Q: A leucine at the end of a helix, just before a short loop, marks this site on the YgaB-like protein from Bacillales. The binder is an antibody Fv, numbered sequentially along each chain.

The target sequence is MAVFEELVGRQMKIMDKLLALQSDIERCQEFEKTLTALGEMEELEALQKEIACKKRELDEIQELFQKQTKQVIMTFQKLEEPSSL

The starting design is VH: DVQLQESGPSLVKPSQTLSLTCSVTGDSITRGAWSWIRKFPGNRLEYMGYVNNKGNTGYNPSLKSRISITRDTSKNQYYLDLNSVTTEDTATYYCANTMKPYWGQGTLVTVSA VL: DIVLTQSPATLSVTPGNSVSLSCRASQSISWLLHWYQQKSHESPRLLIKYASKLMSGIPSRFSGSGSGTDFTLSINSVETEDFGMYFCQQILTLPFTFGGGTKLEIK

This is the structural model for those sequences.
Amino acid sequence: MAVFEELVGRQMKIMDKLLALQSDIERCQEFEKTLTALGEMEELEALQKEIACKKRELDEIQELFQKQTKQVIMTFQKLEEPSSL
Amino acid sequence: DVQLQESGPSLVKPSQTLSLTCSVTGDSITRGAWSWIRKFPGNRLEYMGYVNNKGNTGYNPSLKSRISITRDTSKNQYYLDLNSVTTEDTATYYCANTMKPYWGQGTLVTVSA
Amino acid sequence: DIVLTQSPATLSVTPGNSVSLSCRASQSISWLLHWYQQKSHESPRLLIKYASKLMSGIPSRFSGSGSGTDFTLSINSVETEDFGMYFCQQILTLPFTFGGGTKLEIK
Repeated sequence: MAVFEELVGRQMKIMDKLLALQSDIERCQEFEKTLTALGEMEELEALQKEIACKKRELDEIQELFQKQTKQVIMTFQKLEEPSSL
Repeated sequence: DVQLQESGPSLVKPSQTLSLTCSVTGDSITRGAWSWIRKFPGNRLEYMGYVNNKGNTGYNPSLKSRISITRDTSKNQYYLDLNSVTTEDTATYYCANTMKPYWGQGTLVTVSA
Repeated sequence: DIVLTQSPATLSVTPGNSVSLSCRASQSISWLLHWYQQKSHESPRLLIKYASKLMSGIPSRFSGSGSGTDFTLSINSVETEDFGMYFCQQILTLPFTFGGGTKLEIK
């Protein structure tokens, strides 16, 4: 019980980080359109590098989320096992 | 040193076109975007629009039927035309670089019969 | 349009004290906010770019913080030359709207 609830809590925190990073990337991509329209080439190049960095970070968090999801499933399966006593 | 200077009439009659010039020295108006911004009595700032490095424009939707921003790269100048003005267009008009800290000193335009 | 709400409208302070000015956006603008100072009869002066980047020539007593929808301009140990109007501007999408301003005045 306590271990399962702790793992679920960790998973919710990872999900919050994932959603926040996705939202930030979307806002960066919206600003990329703005800088393109303004013709601000130097600032556009810098933003594109930042977007690429954020996308790599997103990939790392997604891998962590998948790994932690397996732990939650395995712990839930143990809770569902009938007692043999 | 980049300098921007607004010029044009200080008094315009209602229904006429307000026309201003921004003269830029120390940088080319073909680099980045160049804006018009106005400040109303009561300290409210309004972003009006820009002309970009290629001569393309973007306007505040609230002004889109009345505003025109153009440029002359040979003079390194860009221009504001605001059609069909009313007394509500009385403001201090600034030219500015959109992404850099360069602003003109501003010019007060009064719209009055 | 993205609405920027600045508070308080007026802030009275004794020189030497520290203050914080608030700017709130109607939707997330991430870090895409500028802070300006405007003194009487002057053009706006860019203080802070991208929420927290202090511009060259601006005293280090100025700082910016925040992201998303809530932003703060802080002035540590206010000096007499700091009195005037302060505006925030969002730069995410056209029109690049300004806040209504905060007047910083001597107490």

How do they meet?

A: The heavy chain gathers around that leucine, target L38, and the loop residues G39 and E40. The light chain lies along the helix, around target F31. Every structure and binding effect here is a computational prediction, not a laboratory measurement. Each design is compared with the best so far, called the working design.

Q: Light-chain I91, in CDR-L3, rests against target F31. Is I91V predicted to compromise recognition of the target?

A: No, predicted recognition is unaffected. Valine only grazes F31 and T34, while heavy-chain M99 picks up contact with F31, perhaps compensating. The starting design remains the working design.

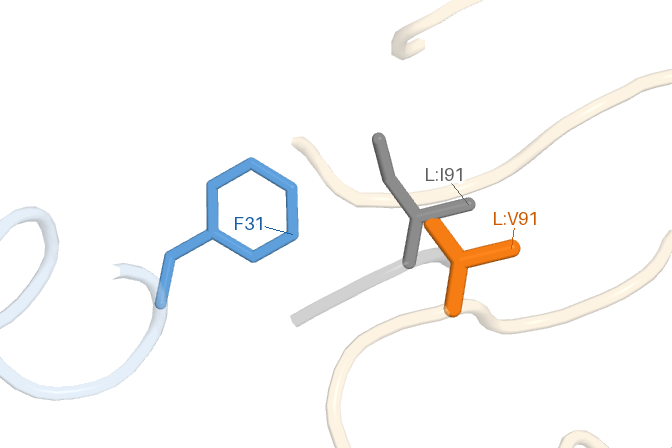
Light-chain I91V beside target F31, with the old side chain gray, the new one orange and target residues blue. Dashes in these pictures mark polar contacts in a single prediction; the description keeps to bonds found in a majority of the models.

Q: Light-chain S28, in CDR-L1, just brushes target R27. True or false: the S28D variant would outperform the working design in predicted binding.

A: True, it would outperform it. Aspartate lies against R27 and forms a salt bridge with it. Pairing opposite charges probably outweighs the contact that light-chain L92 loses with R27. S28D enters the working design.

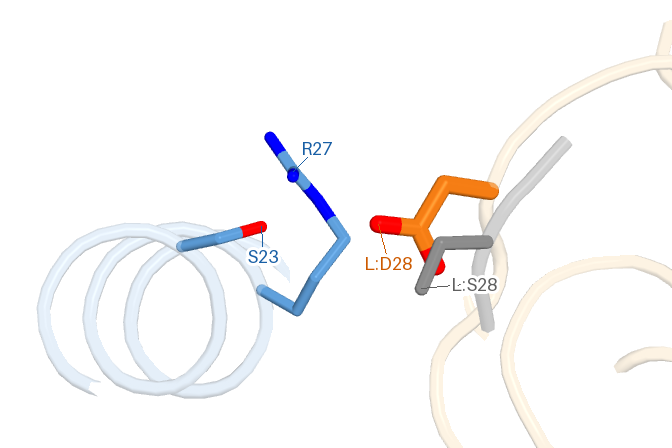
Light-chain S28D with target S23 and R27.

Q: In CDR-L3, light-chain L92 contacts target E30 and F31 and makes a backbone hydrogen bond to T34, while light-chain F96 touches T34 and L38. Characterise the predicted outcome of L92F with F96W.

A: Greatly impaired binding. F92 gives up F31, W96 trades T34 for A37, and the pose shifts. Heavy-chain Y50 and N52 lose L38, and heavy-chain A33 loses its backbone bond to E40. New hydrogen bonds form elsewhere, but the larger rings may prise the antibody out of place. Neither replacement can be blamed alone, and both are dropped.

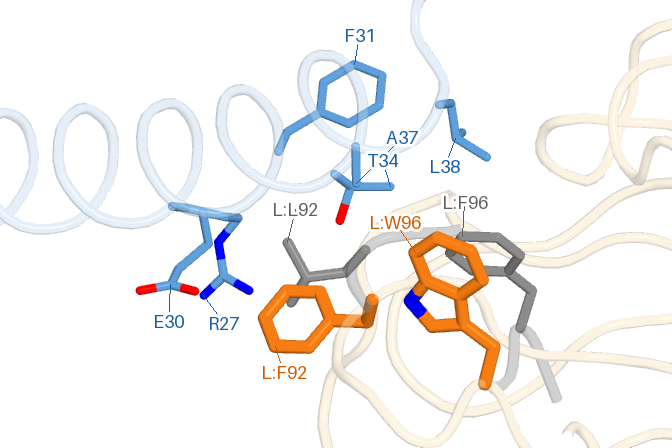
Light-chain L92F and F96W with target R27, E30, F31, T34, A37 and L38.

Q: With light-chain F96Y alone, altering the ring that meets target T34 and L38, is predicted binding tightened or loosened?

A: Loosened, and by a lot. Tyrosine keeps L38 but loses T34. Heavy-chain A33 swaps its bond to E40 for one to the L38 backbone, and heavy-chain N52 loses L38. The added hydroxyl probably fits poorly in this largely nonpolar spot. F96 stays.

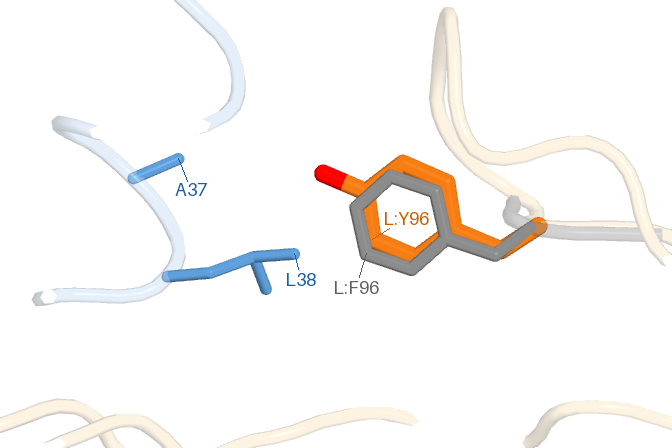
Light-chain F96Y with target A37 and L38, the old binder laid onto the new pose.

Q: Heavy-chain N53, in CDR-H2, sits against target G39. Does N53K compromise recognition in the model?

A: No, modelled recognition is unaffected. Lysine keeps that contact and adds a hydrogen bond to the G39 backbone. Such a bond may be worth little when it competes with water and restrains a flexible side chain. The working design is unchanged.

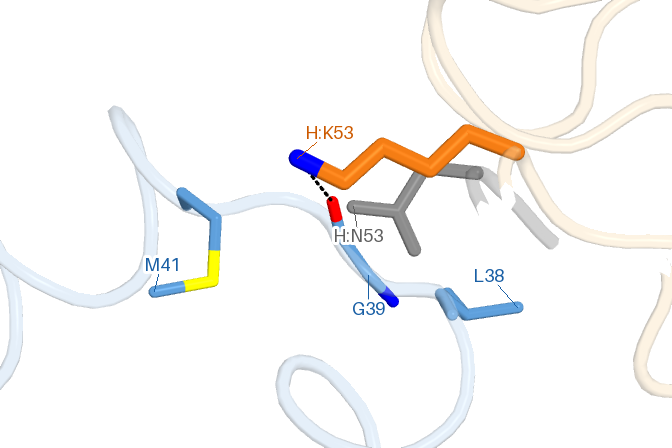
Heavy-chain N53K with target L38, G39 and M41.

Q: Heavy-chain Y50, also in CDR-H2, covers target A37 and L38, and N53 touches G39. True or false: heavy-chain Y50W with N53D would be expected to outperform the working design.

A: False, the two would roughly tie. Tryptophan covers the same residues as tyrosine, and aspartate only skims L38 and G39. With lysine and aspartate both accepted, position 53 seems indifferent to charge, though the paired replacements could offset each other. Neither is kept.

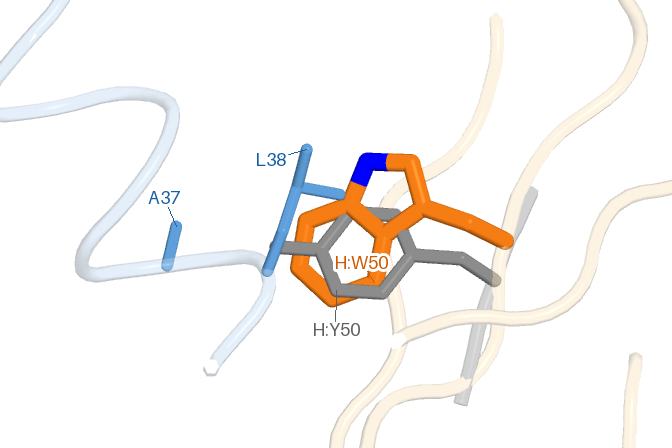
Heavy-chain Y50W with target A37 and L38.

Q: Heavy-chain A33, in CDR-H1, touches target L38 and bonds to E40 through its backbone. Light-chain D28 pairs with R27. Characterise the computed outcome of heavy-chain A33N with light-chain D28E.

A: Impaired binding. Asparagine adds a hydrogen bond to the L38 backbone, but heavy-chain T98 and M99 lose contact with L38. Glutamate keeps the charge yet forfeits the salt bridge, hardly meeting R27. Crowding at L38, a poorly placed carboxylate or both could be responsible. The pair is discarded.

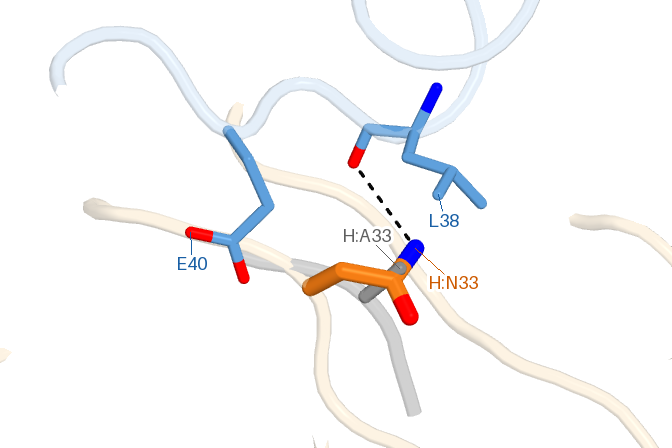
Heavy-chain A33N with target L38 and E40.

Q: Heavy-chain G32 lightly touches target L38, G39 and E40, and light-chain L32 leans on F31. With heavy-chain G32L and light-chain L32R, is modelled binding tightened or loosened?

A: Sharply loosened, by the look of it. The new leucine only grazes E40, and arginine still meets F31, so the contacts do not explain so large a drop. Arginine may be repelled by target R27, or the heavy-chain loop may need glycine's flexibility. Neither replacement goes forward.

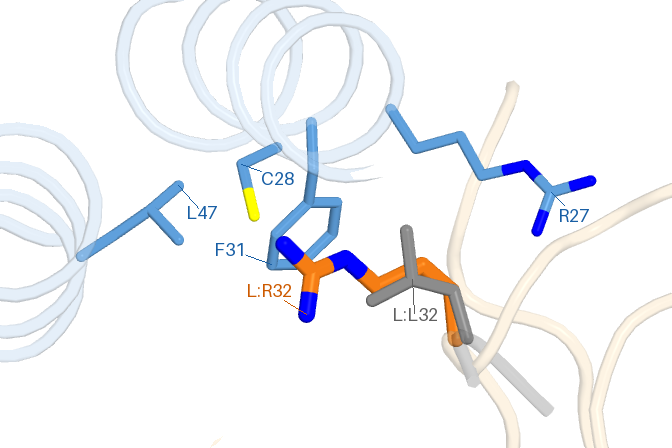
Light-chain L32R with target R27, C28, F31 and L47.

Q: Light-chain W31, in CDR-L1, lies against target C28. Is W31Q expected to compromise recognition?

A: No, predicted recognition holds. Glutamine makes no lasting target contact, and the salt bridge from light-chain K49 to E43 disappears too. Both interactions therefore seem dispensable in this design. With nothing gained, W31 stays.

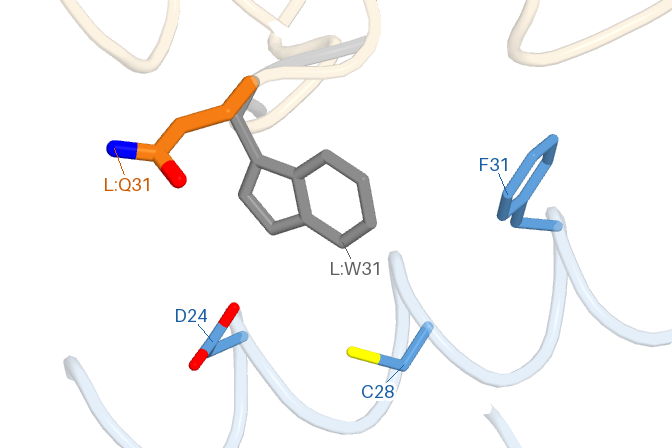
Light-chain W31Q with target D24, C28 and F31.

Q: Heavy-chain A33 touches target L38 and bonds to E40. True or false: the A33M variant would outperform the working design in predicted binding.

A: False, it would underperform badly. No reliable binding arrangement emerges, so there are no new contacts to describe. Methionine probably needs more room than L38 leaves, which would also fit the result for the pair containing asparagine. Alanine is retained.

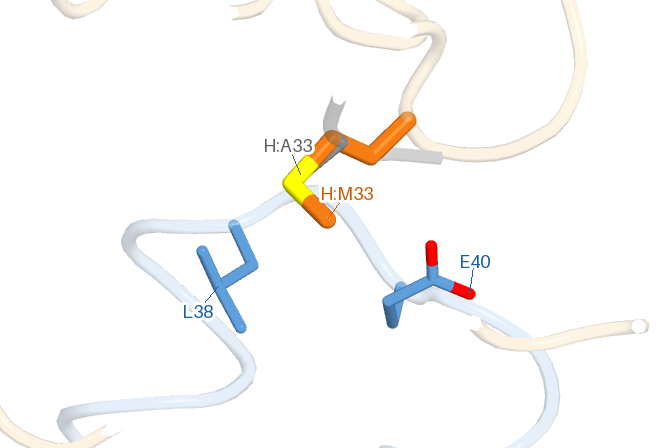
Heavy-chain A33M with target L38 and E40.

Q: Light-chain L92 lies across target E30 and F31, its backbone bonded to T34. Characterise the predicted outcome of L92P.

A: Impaired binding. Proline keeps the bond and touches T34, but lets go of E30 and F31. Light-chain I91 also loses F31. The compact ring probably cannot cover the helix face as leucine does, so L92 stays.

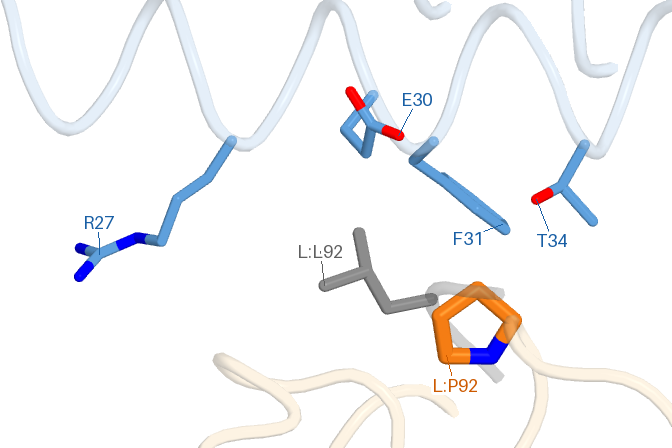
Light-chain L92P with target R27, E30, F31 and T34.

Q: Next door, light-chain I91 rests on target F31. With I91P, is predicted binding tightened or loosened?

A: Tightened, by the look of it. Proline holds on to F31, heavy-chain M99 reaches L35, and light-chain D28 gains a hydrogen bond to S23. Those extra contacts also appear in a design that ties, so they are not a full explanation. Since valine brings no gain, proline may help by restraining CDR-L3 in a suitable shape. I91P joins S28D in the working design.

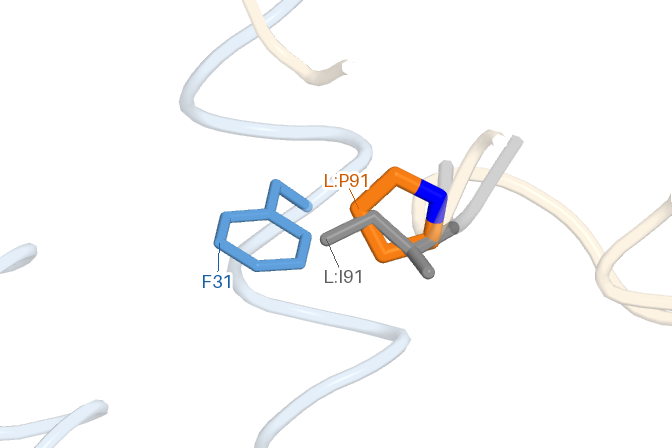
Light-chain I91P with target F31.

Q: Heavy-chain Y50 now touches only target L38. Does Y50W by itself compromise computed recognition?

A: No, computed recognition is unaffected. Tryptophan contacts A37 as well as L38, but the extra reach appears to add little. Either aromatic ring seems to cover the leucine adequately, and Y50 stays.

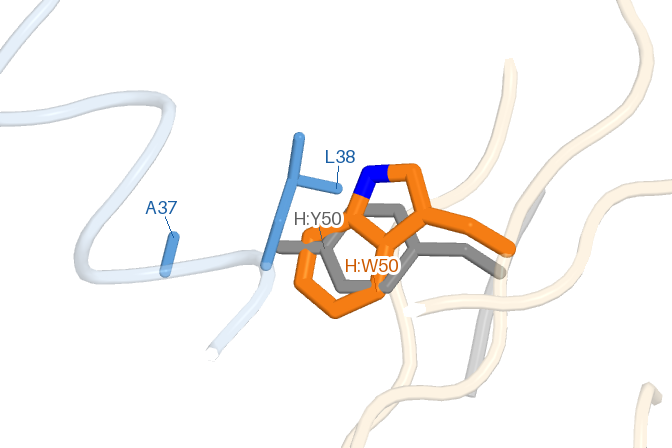
Heavy-chain Y50W with target A37 and L38.

Q: Light-chain F96 still meets target T34 and L38. True or false: with P91 in place, the F96Y variant would be predicted to outperform the working design.

A: False, it would underperform. This time tyrosine keeps T34 and loses L38, and light-chain S30 loses its hydrogen bond to D24. In both settings tyrosine holds only part of phenylalanine's footprint, suggesting that the hydroxyl is hard to accommodate. F96 is kept.

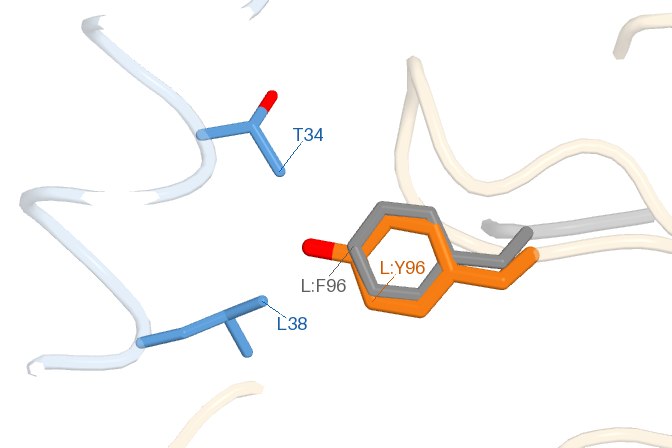
Light-chain F96Y with target T34 and L38.

Q: Light-chain L32 leans on target F31, while light-chain T93 has no consistent target contact. Characterise the modelled outcome of L32I with T93N.

A: Improved binding. Isoleucine contacts R27 as well as F31, and light-chain W31 now reaches F31 too. Asparagine just brushes E30 and T34. A closer nonpolar fit around F31 is a plausible reason, but the replacements' contributions cannot be separated. Both enter the working design.

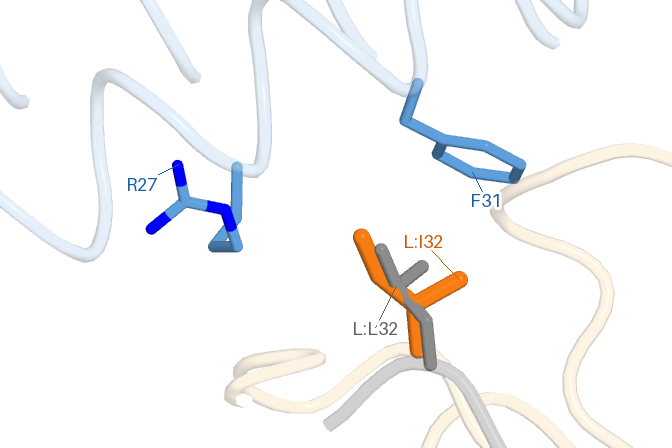
Light-chain L32I with target R27 and F31.

Q: Light-chain L92 still contacts target E30 and F31 and bonds to T34. With L92Q, is predicted binding tightened or loosened?

A: Loosened, it seems. Glutamine keeps F31 and the backbone bond but loses E30, and light-chain I32 loses R27. A new salt bridge from heavy-chain K100 to E40 does not make up the difference. A polar amide is probably a poorer partner for this surface than leucine, which stays.

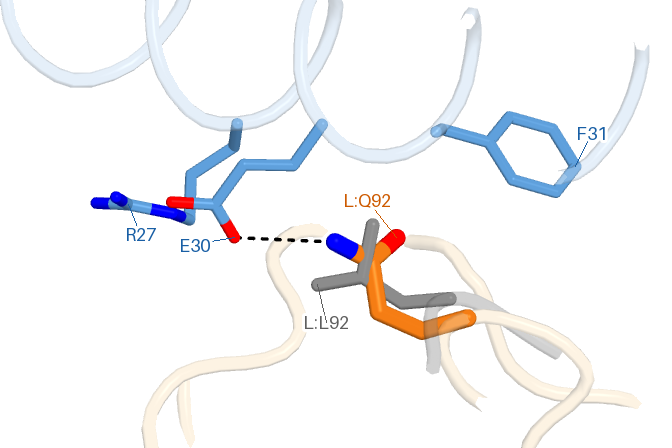
Light-chain L92Q with target R27, E30 and F31.

Q: Which design comes out best overall?

A: The one carrying light-chain S28D, L32I, I91P and T93N, with the heavy chain unchanged. It is predicted to bind far better than the starting design, and its interface is modelled with confidence.

Its sequence is VH: DVQLQESGPSLVKPSQTLSLTCSVTGDSITRGAWSWIRKFPGNRLEYMGYVNNKGNTGYNPSLKSRISITRDTSKNQYYLDLNSVTTEDTATYYCANTMKPYWGQGTLVTVSA VL: DIVLTQSPATLSVTPGNSVSLSCRASQDISWILHWYQQKSHESPRLLIKYASKLMSGIPSRFSGSGSGTDFTLSINSVETEDFGMYFCQQPLNLPFTFGGGTKLEIK

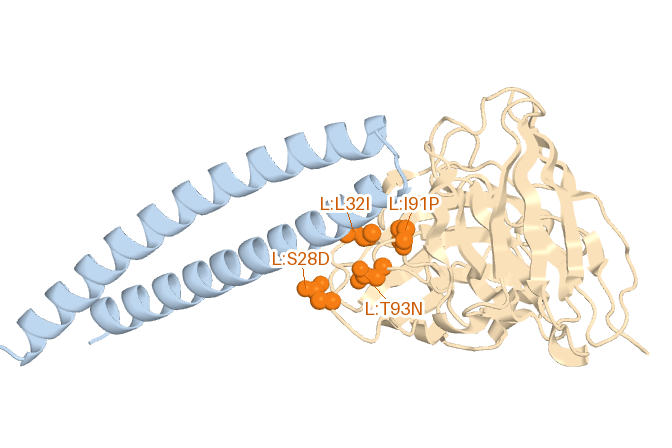
The whole final complex, with the target pale blue, the binder pale orange and side chains that differ from the start as orange spheres.

Q: What does this target want from a binder?

A: The predictions favor a close, mostly nonpolar fit around target F31 and L38, with a charge partner for R27. Near F31, they favor leucine at light-chain 92, proline at 91, and isoleucine at 32 together with asparagine at 93. Near L38, they favor phenylalanine at light-chain 96, a small alanine at heavy-chain 33 with its backbone bonded to E40, and either tyrosine or tryptophan at heavy-chain 50. Aspartate at light-chain 28 supplies the salt bridge to R27. Heavy-chain 53 and light-chain 31 appear tolerant.

They disfavor bulk at heavy-chain 33, tyrosine at light-chain 96, and proline or glutamine at light-chain 92. Also best avoided, though blame within each pair is unresolved, are light-chain L92F with F96W, heavy-chain A33N with light-chain D28E, and heavy-chain G32L with light-chain L32R. In these predictions, an extra hydrogen bond does not repay a disturbed fit around F31 and L38.